# Recognition of a ParB/Srx Domain by a Minibinder

The target is a ParB/Srx family N-terminal domain-containing protein from Enterobacterales.

Target sequence: MYSPYSEIYLQERQQKDKYEGIGMEYEGMPEDKWPKLYIKWDLRPENFHYSLDGENADSVLKLYKNGFSIGKASIGDIYENLFKNSIVGNSNDFWNVCDKRKACGVLGRWKEKELITPPIIRPYNNELIIAGGNHRFNVARLAGTKEITFITPTEDVDKISSIIPNVSWLPD

Starting minibinder, 73 residues: LSSVDKVFKDFPDEALKEFAHRVSSRLERKGYKVEIYLKDGKIYIKVGDETYEANDYSEAQILLEFISNQYLN

Predicted starting complex, target first:
């Protein structure tokens, strides 16, 4: 099983390097200098582990036994309810605090019309935490996206609905 | 026994214990000092100069997810 496993890992690394390379042209730039971005979300549940960096599909299944629910909300509603340590300001602040390679990867993927899995948003102390996908959340926000798709463990749905009452849940 | 082992010793969710170990190990590899401890019935997670407070293991998991995302991107 080693040969097929090594080939899959190599392909994933090559895809990351490709899109990071495409996005590097825009590294450090304010959002008015970014390319046109085709912001679309990968809603396939088998891919949701990609929103939690450093975790594989098996570990995500064990951590989130009831799976994820898919929500849609105004990015402003999410942003105004963020836990203070999750708040990132303007594009200059973003480039100063982010992992630049990951941010460039997001830019590269959406420039090339690739799907990206939604950010993971969770409740904490009646506020919202970005538990995964900081870069895709903030790139979408800075690019002017009005409504964002996110995922959360299904047990969090009621609490998130209480924090941002205008959220909608798929399927509705 | 590590600080993670001590805090999660009797907690039945092995996945959270393993996750806490992975997050702690990755943070230490990046040079962060990580400590997880119990005090007055609460769980504290210290990363460098920042300390995060959890009232239970559910909140501790959310904080570990946040810390991993914030410090490891």
């Amino acid at each position: 099983m080693y040969s097929p496993y090594s080939e899959i890992y190599l392909q994933e690394r090559q895809q990351k390097d490709k899109y990071e390379g495409i996005g590097m042209e825009y590294e450090g730039m304010p959002e008015d200098k970014w390319p046109k971005l085709y912001i679309k979300w990968d809603l396939r549940p088998e891919n949701f582990h990609y929103s939690l960096d450093g975790e594989n599909a098996d570990s995500v299944l064990k951590l989130y036994k009831n799976g994820f629910s898919i929500g849609k909300a105004s990015i402003g509603d999410i942003y105004e309810n963020l836990f203070k340590n999750s708040i990132v300001g303007n594009s200059n602040d973003f480039w100063n605090v982010c992992d630049k390679r990951k941010a460039c990867g997001v830019l590269g993927r959406w420039k090339e019309k690739e799907l990206i899995t939604p950010p993971i948003i969770r409740p904490y102390n009646n506020e919202l935490i970005i538990a995964g996908g900081n870069h895709r959340f903030n790139v979408a926000r800075l690019a002017g996206t009005k409504e964002i798709t996110f995922i959360t463990p299904t047990e969090d749905v009621d609490k998130i609905s209480s924090i941002i009452p205008n959220v909608s849940w798929l399927p509705d | 026994l590590s600080s993670v082992d001590k805090v999660f010793k009797d907690f039945p969710d092995e996945a959270l214990k393993e996750f806490a170990h992975r997050v702690s190990s990755r943070l230490e590899r990046k040079g962060y000092k990580v400590e997880i401890y119990l005090k007055d019935g609460k769980i504290y997670i210290k990363v460098g100069d920042e300390t995060y407070e959890a009232n239970d293991y559910s909140e501790a998991q959310i904080l570990l997810e946040f810390i991993s995302n914030q410090y490891l991107n």

The target site combines hydrophobic and aromatic side chains (Leu63, Tyr64, Phe83, Tyr124, Ile129), charged groups (Asp53, Glu55, Asp99, Lys102, Arg122) and a glycine-rich stretch from Ala131 to Asn134. The binder meets it mainly through its second and third helices.

All structures, gains, losses and neutral effects described here are computed, not measured. Each trial mutates the best design so far, called the baseline.

## 1. F19H/R22F/N73L

Binder Phe19 rests against target Glu55 and Leu63, Arg22 forms a salt bridge with that glutamate, and the terminal Asn73 meets target Asp99 and Lys102. Predicted affinity is severely compromised, and the starting design stays.

The binder loses the salt bridge and its backbone hydrogen bond to target Lys102, while its His19 retains only target Leu63. The lost polar pairings probably contribute, although no mutation is isolated.

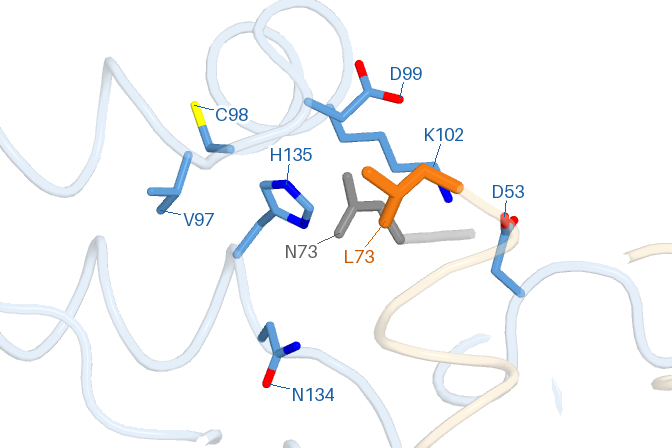
N73L, with the old side chain gray, the new one orange, and target residues including Asp99, Lys102 and His135 blue. Only one of the repeated predictions is pictured each time, with dashes for its possible hydrogen bonds; a bond that most other predictions lack is treated as absent in the text.

## 2. N55K/F66M

Binder Asn55 lies in a loop without lasting target contact, while Phe66, on the third helix, covers target Phe83, Asn85 and Ile129. The mutant is predicted to bind more readily and becomes the baseline.

Binder Met66 covers the same residues, Lys55 stays unengaged, and Tyr52 gains a hydrogen bond to target Asn85. Flexible methionine may fit this patch better than a rigid ring.

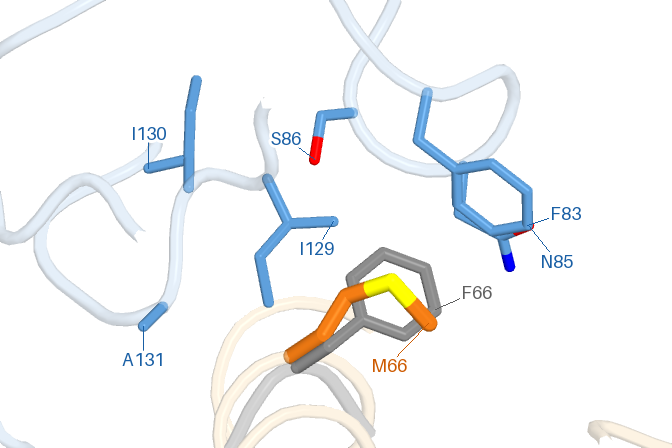
F66M beside target Phe83, Asn85 and Ile129.

## 3. R22F/E65Q/Q70M

Binder Arg22 and Glu65 form salt bridges with target Glu55 and Arg122, respectively, and binder Gln70 hydrogen-bonds to target Asn85. If these mutations are introduced, binding is expected to weaken greatly, so the baseline stands.

Both bridges disappear, although binder Gln65 hydrogen-bonds to target Tyr64 and Arg122. Binder Met70 touches target Asn85 without bonding. Neutral contacts seem to be poor substitutes for the charge pairs.

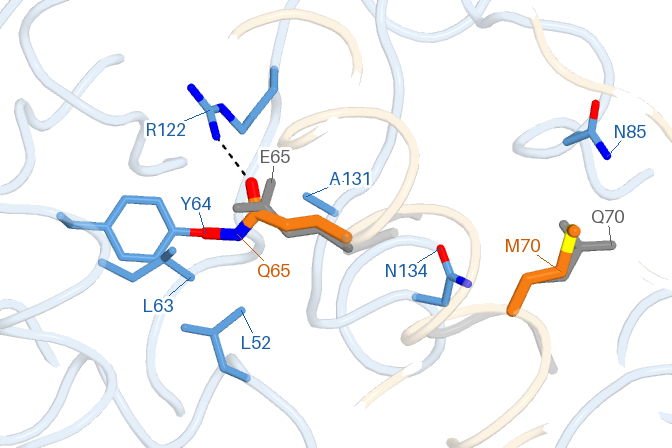
E65Q/Q70M with target Tyr64, Asn85 and Arg122.

## 4. E59S/I62F/Q70M

On the binder's third helix, Glu59 leans on target Tyr124, Ile62 on target Arg122 and Ile129, and Gln70 bonds to target Asn85. If the binder takes on this set, its modelled engagement is greatly impaired. The baseline is kept.

Binder Ser59 loses contact, Met70 loses the hydrogen bond, and Phe62 leaves target Ile129 for Pro123 and Tyr124. Binder Asn69 also loses bonds to target Asn134, suggesting that the helix seats differently.

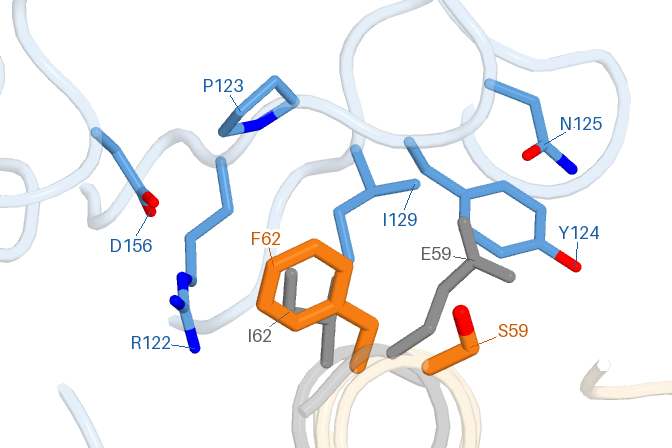
I62F/E59S with target Arg122, Pro123, Tyr124 and Ile129.

## 5. E59D/Q61M/E65L

Binder Glu59 touches target Tyr124. Binder Gln61 grazes target Leu63, Tyr64 and Arg122, and binder Glu65 bonds to the latter two. Predicted affinity is sharply down, and the baseline stays.

The mutant cannot be placed reliably on the target, so its contacts are unknown. Leucine's inability to replace the polar bonds of binder Glu65 is one plausible cause.

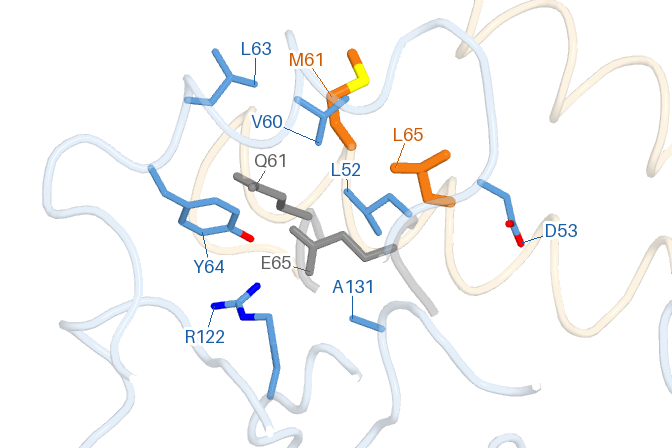
E65L/Q61M with target Leu63, Tyr64 and Arg122.

## 6. N69D/Q70I

Binder Asn69 hydrogen-bonds to the target backbone at Ile130, Gly133 and Asn134, and binder Gln70 bonds to target Asn85. Should both mutations be made, recognition is predicted to continue essentially unaltered. Neither is carried forward from this trial.

Binder Asp69 keeps the bonds to target Gly133 and Asn134, while binder Ile70 simply touches target Asn85. Both changes may be tolerated, or their effects may cancel.

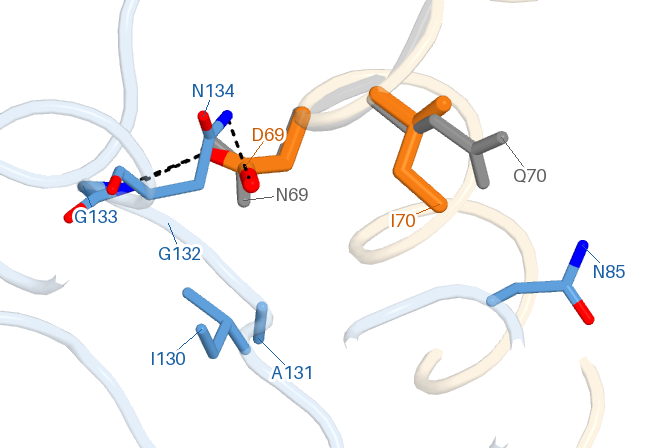
N69D/Q70I with target Asn85, Gly133 and Asn134.

## 7. F19Y/Y52F/N69D

Binder Phe19 contacts target Glu55 and Leu63. On the binder's third strand, Tyr52 bonds to target Asn85, while binder Asn69 holds the glycine-rich stretch. Computed affinity is improved, giving a new baseline.

Binder Tyr19 keeps its partners, Phe52 touches target Phe83 and Asn85, and Asp69 bonds as in trial 6. New hydrogen bonds join binder Glu50 to target Asn85 and binder Arg26 to the backbone of target Gly54. These may help, and backbone NH groups generally suit a carboxylate, but the gain belongs to the whole set.

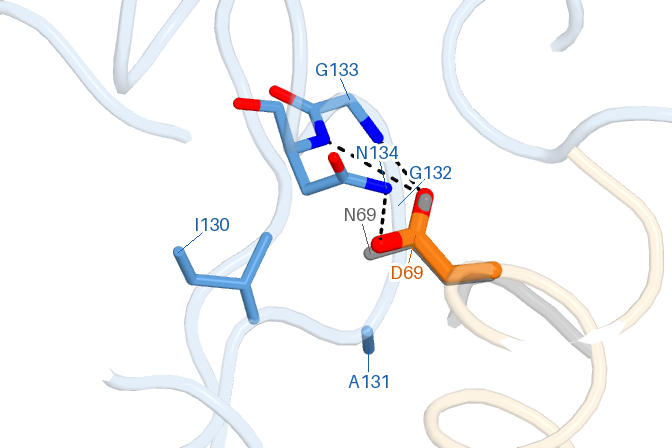
N69D against target Ile130 through Asn134.

## 8. L63Y/S68G/D69E

Binder Leu63 lies against target Tyr124, Ser68 brushes target Asp53, and Asp69 bonds to target Gly133 and Asn134. This mutant is predicted to bind far less readily and is set aside.

Binder Tyr63 adds a hydrogen bond to target Tyr124, but binder Glu69 keeps only part of the aspartate's network, losing target Gly133. Glutamate is probably too long here, and glycine may loosen the helix.

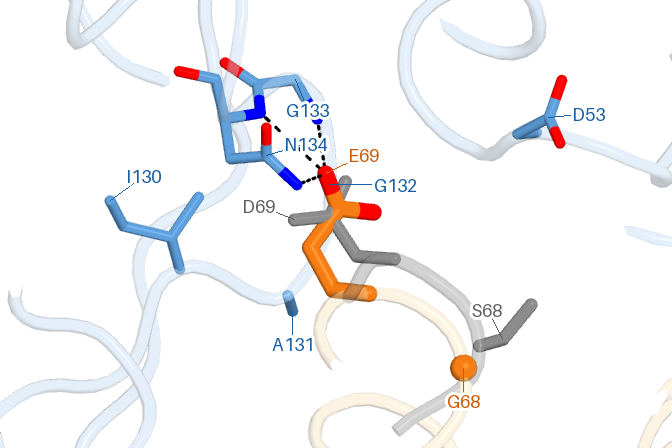
D69E/S68G with target Asp53, Gly133 and Asn134.

## 9. I62Y/E65L/N73H

Binder Ile62 contacts target Arg122 and Ile129, binder Glu65 bonds to target Tyr64 and Arg122, and binder Asn73 touches target Asp99 and His135. If all three are replaced, binding is expected to weaken drastically. The baseline holds.

No dependable arrangement of the complex emerges. Trial 5 shares both this result and E65L, which casts suspicion on that mutation without isolating it.

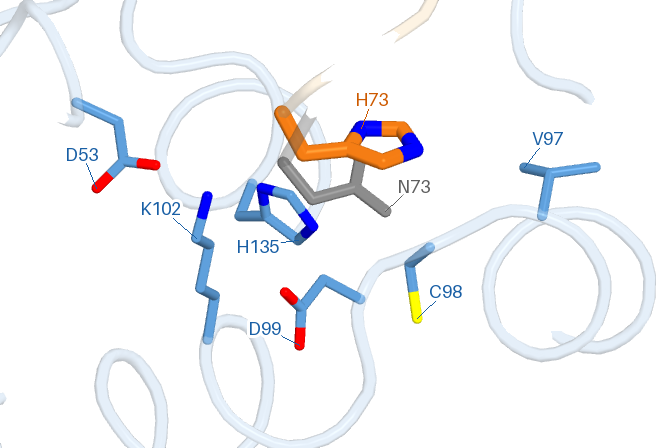
N73H near target Asp99, Lys102 and His135.

## 10. L16F/R26I/N73D

On the binder's second helix, Leu16 skims target Leu63, and Arg26 bonds to target Gly54 and Glu55. Binder Asn73 touches target Asp99 and His135. With these mutations, modelled engagement is impaired, and the baseline remains.

Binder Phe16 stays peripheral, Ile26 loses contact, and Asp73 sits close to target Asp99. A lost salt bridge and added charge repulsion are likely reasons.

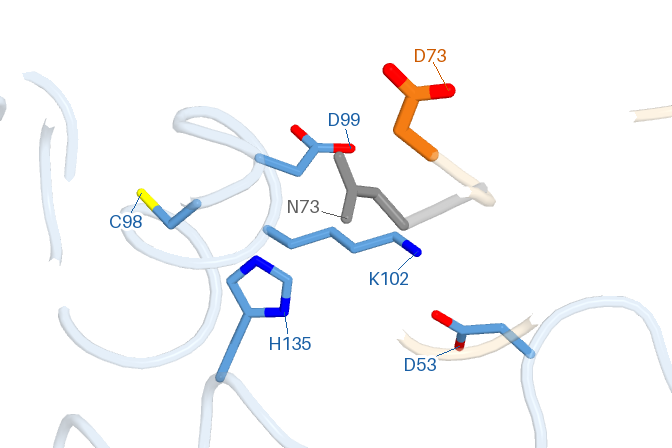
N73D near target Asp99, Lys102 and His135.

## 11. I36L/G48D/Y71R

Binder Ile36 in the first strand, Gly48 in a loop and Tyr71 in the third helix all lack persistent target contacts. Predicted affinity is up, and the mutant becomes the baseline.

The new residues are equally unengaged, although binder Arg26 switches from target Gly54 and Glu55 to a salt bridge with target Asp53. The contacts do not clearly explain the gain.

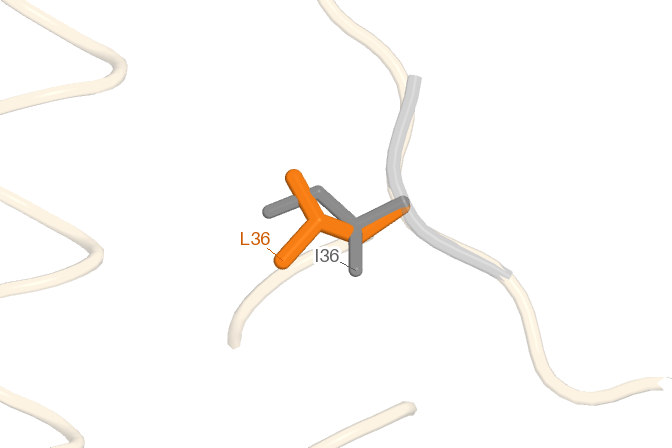
I36L, with no target residue near enough to be drawn.

## 12. E53L/Q61Y/D69S

Binder Glu53 makes a backbone hydrogen bond to target Tyr124, Gln61 lies at the interface's edge, and Asp69 holds the glycine-rich stretch. Should these mutations be made, predicted recognition deteriorates sharply, so the baseline stays.

Binder Leu53 preserves the backbone bond, and Tyr61 gains a hydrogen bond to target Tyr64. Binder Ser69, however, loses target Ala131, Gly132 and Gly133. Serine may be too small to span that stretch.

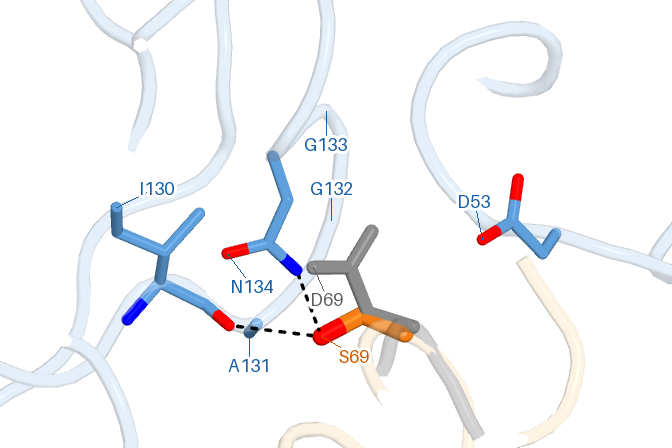
D69S against target Ile130 through Asn134.

## 13. E59D/M66F

Binder Glu59 rests on target Tyr124, and binder Met66 on target Phe83, Asn85 and Ile129. Computed affinity is compromised, and the baseline is retained.

Both replacements keep those partners, but binder Phe52 loses target Asn85 and binder Arg26 returns to its earlier contacts. Together with trial 2, this suggests a preference for methionine at binder position 66, although each comparison includes another mutation.

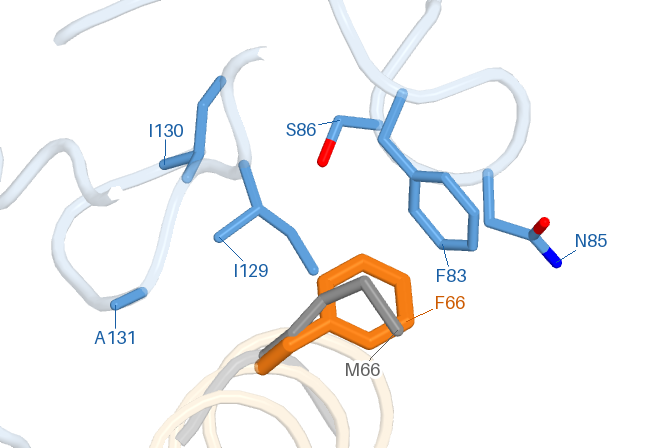
M66F beside target Phe83, Asn85 and Ile129.

## 14. F52V/Q61N/I62P

Binder Phe52 touches target Asn85, Gln61 makes only glancing contacts, and Ile62 lies on target Arg122 and Ile129. The mutant is expected to bind much less readily and is dropped.

Binder Val52 and Asn61 make no lasting contact, and Pro62 loses target Ile129, as phenylalanine does in trial 4. Proline lacks a backbone NH and may also distort the helix.

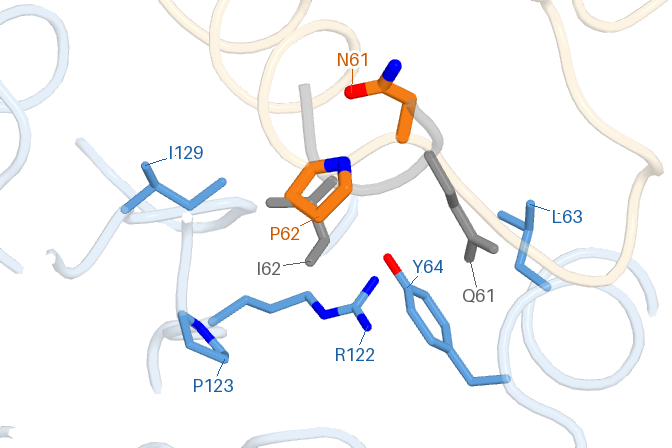
I62P/Q61N with target Tyr64, Arg122 and Ile129.

## 15. R26Q/L63Q

Binder Arg26 pairs with target Asp53, and binder Leu63 lies against target Tyr124. If both glutamines are introduced, binding is predicted to weaken greatly. The baseline stands.

Binder Gln26 only brushes target Gly54, while Gln63 hydrogen-bonds to target Tyr124. That bond apparently cannot make up for losing a charge pair and a nonpolar side chain.

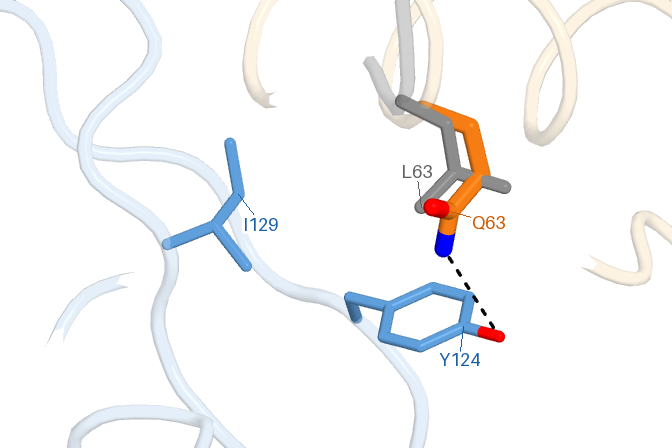
L63Q beside target Tyr124 and Ile129.

## 16. Q61M/E65H/L72V

Binder Gln61 and Leu72 touch the target only lightly, whereas Glu65 bonds to target Tyr64 and Arg122. If the binder takes on these changes, its modelled engagement is impaired, so they are not kept.

Binder Met61 settles against target Leu63 and Tyr64, and binder Val72 gains a backbone bond to target Lys102. Binder His65 still bonds to target Tyr64 but loses the salt bridge, which may outweigh those additions.

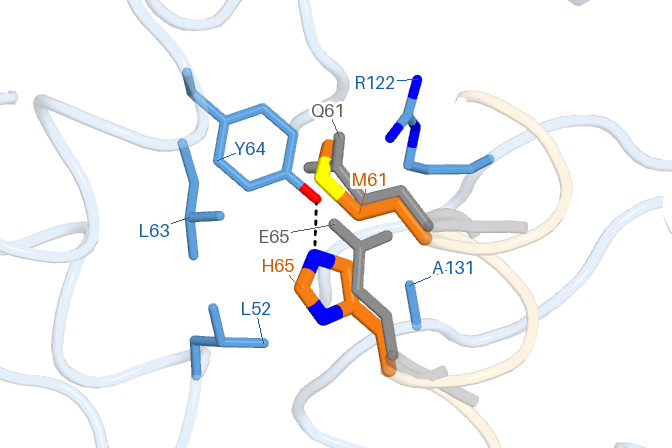
E65H/Q61M with target Leu63, Tyr64 and Arg122.

## 17. Y19R/E59L/N73D

Binder Tyr19 covers target Glu55 and Leu63, while binder Glu59 and Asn73 meet target Tyr124 and Lys102, respectively. Predicted affinity is far down, leaving the baseline unchanged.

Binder Arg19 gains a salt bridge to target Glu55, and Leu59 keeps its contact. However, binder Asp13 loses its bridge to target Lys65, and binder Asp73 again approaches target Asp99. Repulsion plausibly contributes, as in trial 10.

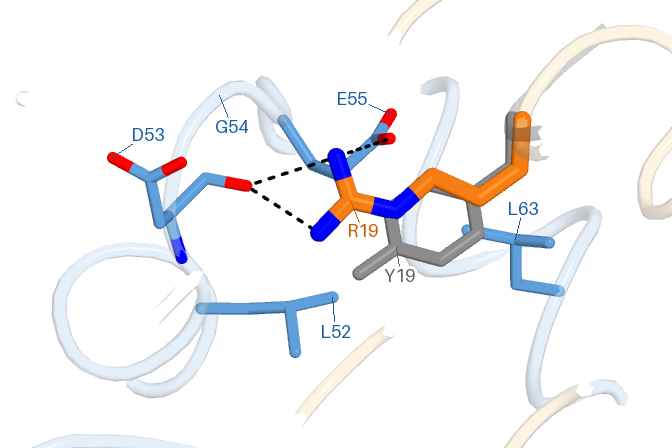
Y19R with target Asp53, Glu55 and Leu63.

## What the target wants from a binder

The best design comes from trial 11 and carries F19Y/I36L/G48D/Y52F/N55K/F66M/N69D/Y71R. It is predicted to bind far better than the start, with a confidently modelled interface.

Final sequence: LSSVDKVFKDFPDEALKEYAHRVSSRLERKGYKVELYLKDGKIYIKVDDETFEAKDYSEAQILLEMISDQRLN

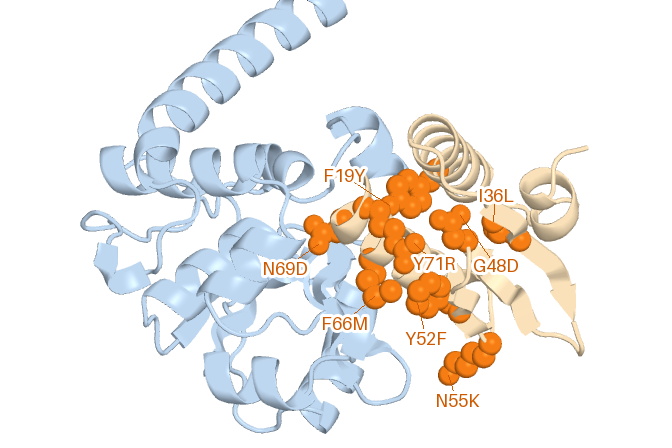
The final complex, with the target pale blue, the binder pale orange and side chains that differ from the start as orange spheres.

The predictions favor an interface centered on the binder's third helix. Its Glu65 supplies a negative charge for target Arg122 and a hydrogen bond to target Tyr64. Aspartate or asparagine at binder position 69 fits the glycine-rich backbone. Aliphatic side chains supply the packing: binder Ile62 on target Ile129, binder Leu63 on target Tyr124, and binder Met66 on target Phe83 and Ile129.

Around this core, the favored binder keeps Glu59 against target Tyr124, aromatic rings at positions 19 and 52, and arginines at 22 and 26 facing target Glu55 and Asp53.

Because the mutations come in groups, individual preferences remain inferences. The predictions argue against removing the binder's charges at 22, 26 or 65, using glutamate or serine at 69, putting an aromatic ring or proline at 62, or placing aspartate at 73 beside target Asp99.